Engineer: The site on this DUF4440 domain-containing protein is largely helical, with acidic and basic side chains lying among small hydrophobic patches. How does an antibody Fv suit such mixed chemistry?

The target sequence is: MRHLLCLIVLLALAQSSMAQTAADRQEVLGILKRQNNDWNAGRVEQFMVGYWPSDSLTFVGKAGITYGYAATLANYKKRYPDRASMGTLAFTILKVDFPGPNVAYVIGKWHLTRPQIGDVGGHFTLLWRKINGRWLIVSDHSS

The starting Fv is: VH: QITLKESGPTLVKPTQTLTLTCTFSGFSLTTIVVGVSWIRQPPGKALEWLALILWDGSTDNNPSLKSRLTVTKDTSKNQVVLTMTNMDPVDTATYYCARTYYPYYFDYWGQGTLVTVSS VL: DIQMTQSPSSLSTSVGDRVTITCRASQGIYFFVAWYQQKPGKAPKLLIYEGSKLQSGVASRFSGSGSGTDFTFTISSLQPEDVATYFCQQNFDYPLTFGQGTKLEIK

Analyst: All structures and binding effects here are computed predictions, with no experimental measurements behind them. Numbering is sequential along each chain rather than by an antibody scheme. Binder residues are marked VH or VL, and the rest belong to the target. Each design is compared with the template, the best design so far.

Engineer: After the VL Phe31Pro mutation, does binding go down?

Analyst: Yes, predicted binding goes down. The CDR-L1 phenylalanine rests against target Glu27, whereas proline only grazes Gln26, Glu27 and Gly30. Neighbouring VL Tyr30 gains Gln26 but loses Leu29, Gly30 and Lys33, so proline may be distorting the loop.

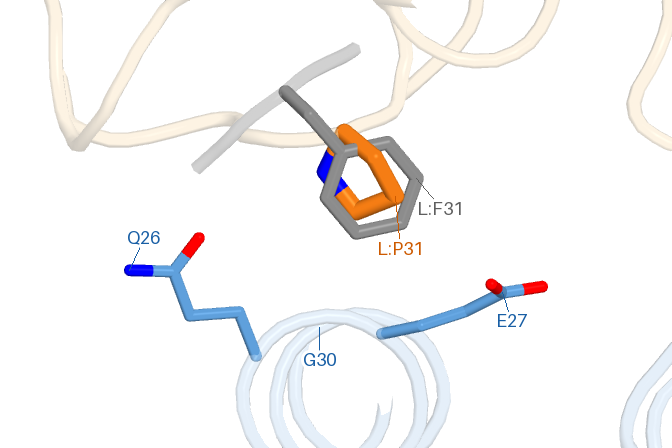
VL Phe31Pro near target Gln26, Glu27 and Gly30, with the old side chain gray, the new one orange and the target residues blue. Here and below, any dashes link polar atoms that lie close in one sampled model; the text counts only contacts that most of the models share.

Engineer: Is VL Asp93Tyr worth synthesizing for tighter binding?

Analyst: No, it is predicted to bind far worse. The CDR-L3 aspartate lies against target Asn37, but tyrosine yields no reliable binding arrangement. Added bulk or lost charge could be responsible; the contacts cannot say.

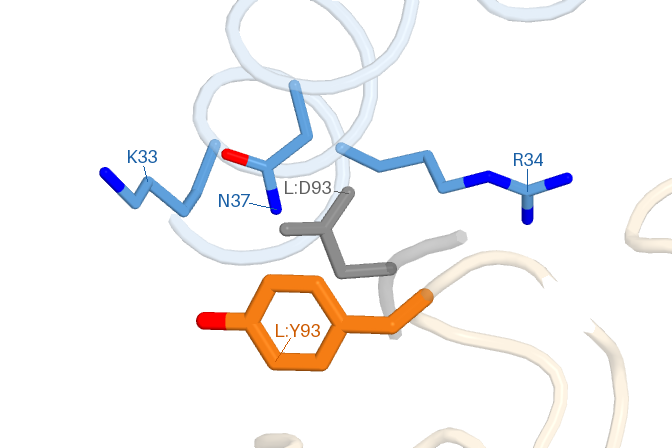
VL Asp93Tyr with target Lys33, Arg34 and Asn37.

Engineer: Would VL Phe32Val/Phe92Leu be a gain or a loss?

Analyst: A predicted loss. VL Phe32 in CDR-L1 covers target Gly30 and Arg34, while valine makes no lasting contact. VL Phe92 in CDR-L3 touches Lys33 and Asn37 and makes backbone hydrogen bonds to Arg34 and Asn37. Leucine lies against Lys33 and Arg34 without those bonds. Either mutation could carry the cost.

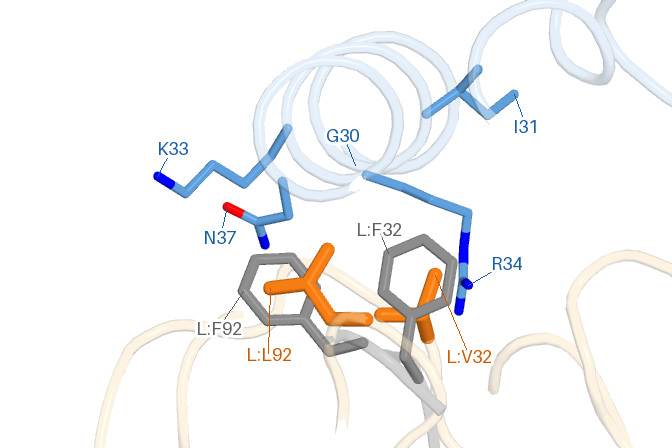
VL Phe32Val/Phe92Leu with target Gly30, Ile31, Lys33, Arg34 and Asn37.

Engineer: Describe the consequence of VL Phe92Asn.

Analyst: Decline, and a large one in the prediction. The ring's contacts with target Lys33 and Asn37 give way to an uncertain placement. A small polar amide is probably a poor substitute for hydrophobic surface beside the lysine's carbon chain.

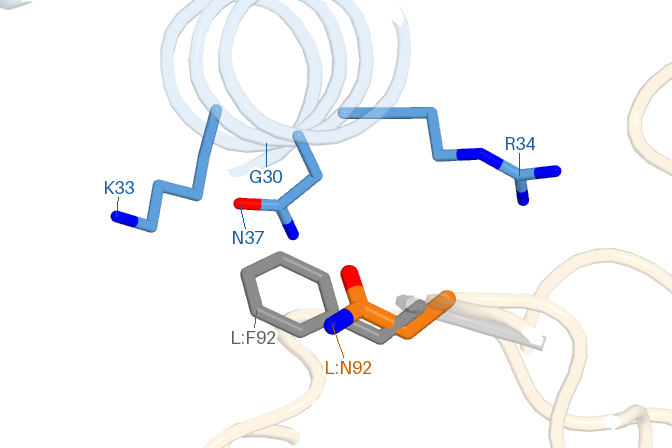
VL Phe92Asn with target Gly30, Lys33, Arg34 and Asn37.

Engineer: Is binding lower or higher after VL Tyr30Leu?

Analyst: Much lower, as modelled, so the starting Fv remains the template. Tyrosine spans target Leu29, Gly30 and Lys33, while the leucine design cannot be placed reliably. Glycine leaves a shallow patch on a helix, which a flat ring may cover better than a branched side chain.

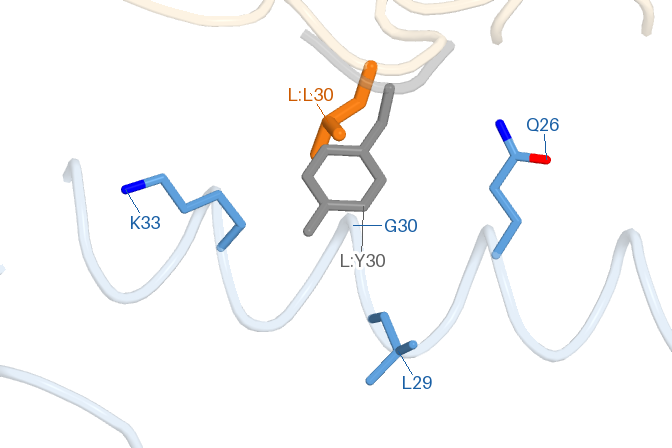
VL Tyr30Leu with target Gln26, Leu29, Gly30 and Lys33.

Engineer: Does binding go down after VH Asp56Thr?

Analyst: No, predicted binding rises sharply instead. The CDR-H2 aspartate holds a negative charge against target Glu45. Threonine keeps the contact and adds a hydrogen bond, plausibly turning repulsion into attraction. VH Ile32 and VH Trp55 also gain Tyr69, and VH Tyr102 gains Arg134, although CDR-L3 loses hydrogen bonds to Arg34 and Asn37. This becomes the template.

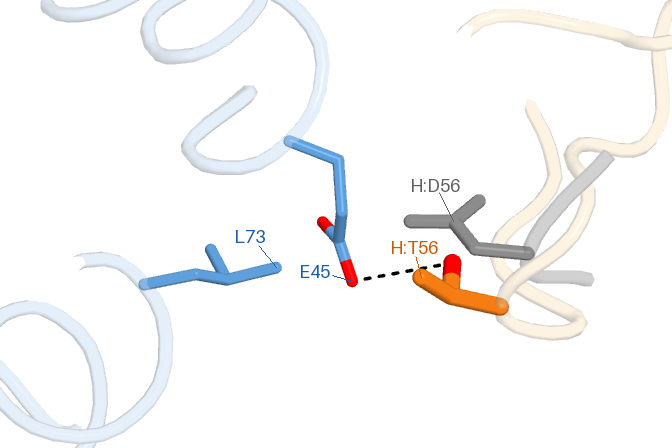
VH Asp56Thr with target Glu45 and Leu73.

Engineer: Is VH Val33Tyr/VL Phe32Gln worth making if I want tighter binding?

Analyst: No, it is expected to bind worse. In CDR-H1, valine only brushes target Val49 and Tyr69, while tyrosine settles against Val49, Pro53 and Arg134. The glutamine trades ring contacts with Gly30, Ile31 and Arg34 for a hydrogen bond to Arg34. VH Ile32 and VH Trp55 also lose Tyr69. Both designs lacking VL Phe32 fare worse, suggesting that its ring matters, but neither isolates it.

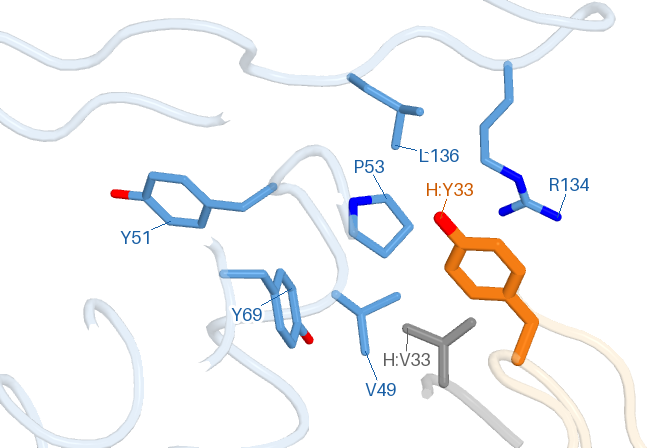
VH Val33Tyr with target Val49, Pro53, Tyr69 and Arg134.

Engineer: Would VH Ser58Ala be a gain or a loss?

Analyst: Neither, by prediction. In this template the CDR-H2 serine hardly reaches target Glu45, and alanine rests against it. The hydroxyl seems dispensable, but the template keeps serine.

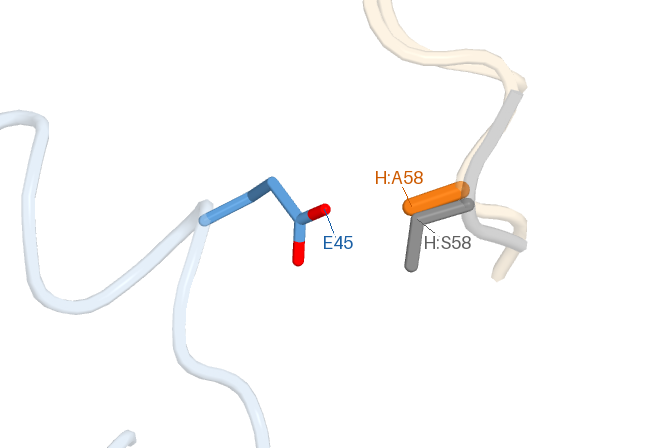
VH Ser58Ala with target Glu45.

Engineer: What does VH Pro103Gly do to binding?

Analyst: Improvement, as computed. The CDR-H3 proline makes a backbone hydrogen bond to target Arg34, while glycine has no consistent contact. However, VH Tyr104 gains a hydrogen bond to Asp38 and contact with Val49, and VH Tyr105 bonds to Arg134. A more flexible backbone may let these neighbours settle, despite some lost CDR-H2 packing. Glycine joins VH Thr56 in the template.

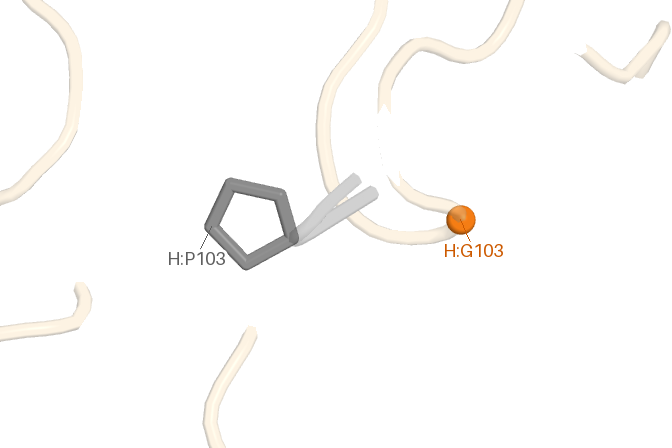
VH Pro103Gly, with the old binder overlaid on the new pose and no target residue near enough to draw.

Engineer: Is binding lower or higher with VL Phe92Leu alone?

Analyst: Neither; predicted binding is essentially the same, and phenylalanine stays. The ring here touches target Lys33 and Arg34, and leucine retains Arg34. Given the asparagine result, hydrophobic bulk may matter more than aromaticity. This also points toward VL Phe32Val in the earlier pair, though the template differs.

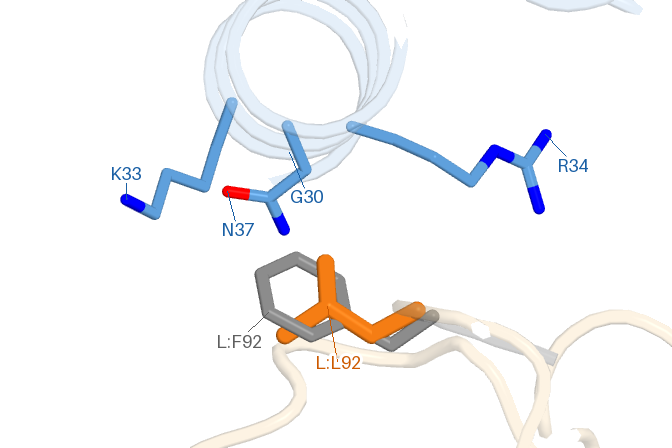
VL Phe92Leu with target Gly30, Lys33, Arg34 and Asn37.

Engineer: After VL Tyr30Gln/Glu50Trp, does binding go down?

Analyst: Yes, it is predicted to fall steeply. Glutamine keeps target Lys33 but loses Leu29 and Gly30. In CDR-L2, tryptophan replaces a salt bridge to Arg134 with contact at Ile31. The result fits a need for the VL Tyr30 ring, but either mutation could contribute.

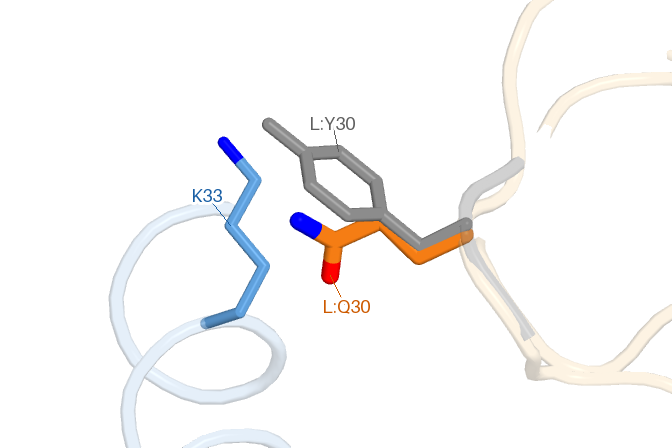
VL Tyr30Gln with target Lys33, the old binder overlaid on the new pose.

Engineer: Is VH Leu52Lys worth synthesizing for tighter binding?

Analyst: Probably not; computed binding looks unchanged. The CDR-H2 leucine skims target Gln46, and lysine makes fuller contact. VL Tyr94 gains a hydrogen bond there too, but VH Ile32 loses Pro53 and VH Trp55 loses Tyr69. These shifts may cancel, and leucine stays.

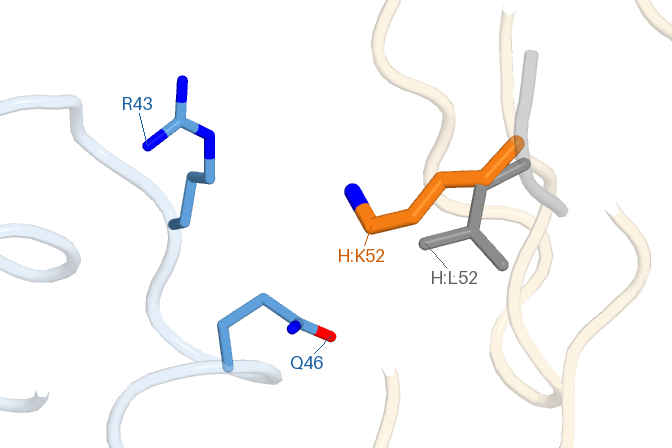
VH Leu52Lys with target Arg43 and Gln46.

Engineer: Would VH Tyr104Arg be a gain or a loss?

Analyst: Neither one, as modelled. Tyrosine touches target Arg34, Gln46 and Val49 and hydrogen-bonds to Asp38. Arginine forms a salt bridge with Asp38, but loses Gln46 and Val49 and brings positive charge beside Arg34. Those costs plausibly offset the bridge, and the template keeps tyrosine.

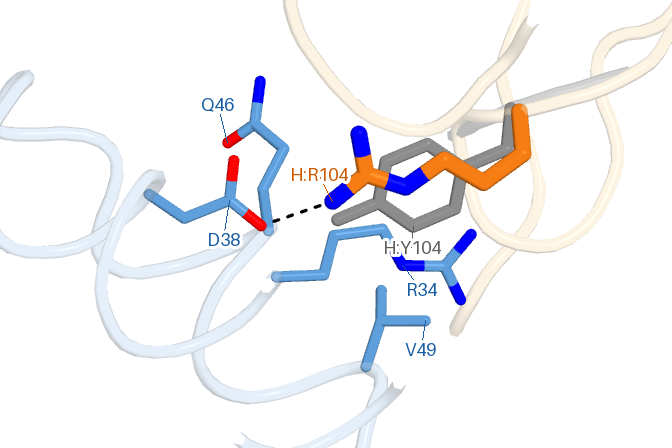
VH Tyr104Arg with target Arg34, Asp38, Gln46 and Val49.

Engineer: Give me a verdict on the effect of VL Phe31Val/Asn91Glu.

Analyst: Improvement is the prediction, and both mutations are kept. Valine preserves the contact with target Glu27 that proline weakens. In CDR-L3, glutamate keeps asparagine's backbone hydrogen bond to Arg34 but loses the side-chain one. Its charge may suit that arginine, although no salt bridge appears. VH Val33 and VH Trp55 gain Val49, and VH Leu54 regains Gln46. Neither mutation can be credited alone.

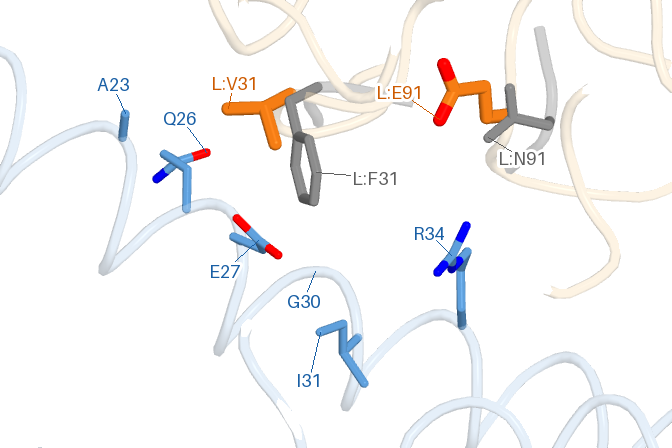
VL Phe31Val/Asn91Glu with target Glu27, Gly30, Ile31 and Arg34.

Engineer: Which design is best overall?

Analyst: The one combining VH Asp56Thr/Pro103Gly with VL Phe31Val/Asn91Glu. It is predicted to bind far better than the start, with a confidently modelled interface.

Its sequence is: VH: QITLKESGPTLVKPTQTLTLTCTFSGFSLTTIVVGVSWIRQPPGKALEWLALILWTGSTDNNPSLKSRLTVTKDTSKNQVVLTMTNMDPVDTATYYCARTYYGYYFDYWGQGTLVTVSS VL: DIQMTQSPSSLSTSVGDRVTITCRASQGIYVFVAWYQQKPGKAPKLLIYEGSKLQSGVASRFSGSGSGTDFTFTISSLQPEDVATYFCQQEFDYPLTFGQGTKLEIK

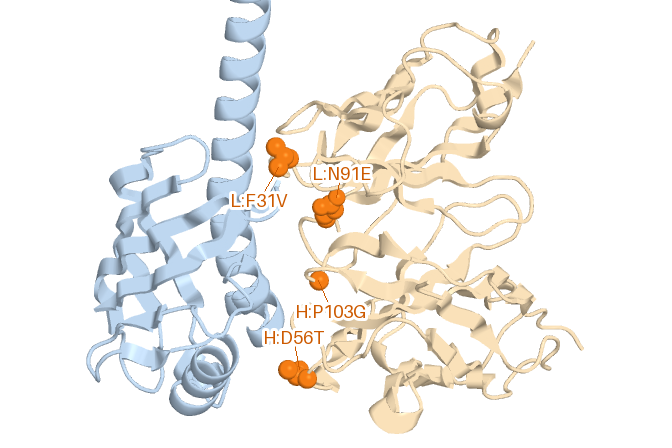
The final complex, with the target pale blue, the binder pale orange and side chains that differ from the start as orange spheres.

Engineer: What does this target want from a binder?

Analyst: The predictions favor aromatic cover for the helix around target Gly30, from VL Tyr30 and probably VL Phe32, with phenylalanine or leucine at VL position 92. Beside Glu45, they favor a neutral hydrogen-bond donor such as VH Thr56. In CDR-H3 they prefer VH Gly103, whose neighbouring tyrosines reach Arg34, Asp38, Val49 and Arg134. VL Val31 and VL Glu91 are favored as a pair.

Salt bridges complete the modelled interface: VH Asp60 and VL Asp93 with Arg43, VL Glu50 with Arg134, and VL Lys53 with Glu27. VH positions 52, 58 and 104 tolerate the replacements tried without benefit.

The predictions argue against aspartate at VH position 56, proline at VL 31, asparagine at VL 92, tyrosine at VL 93 and removing the ring at VL 30.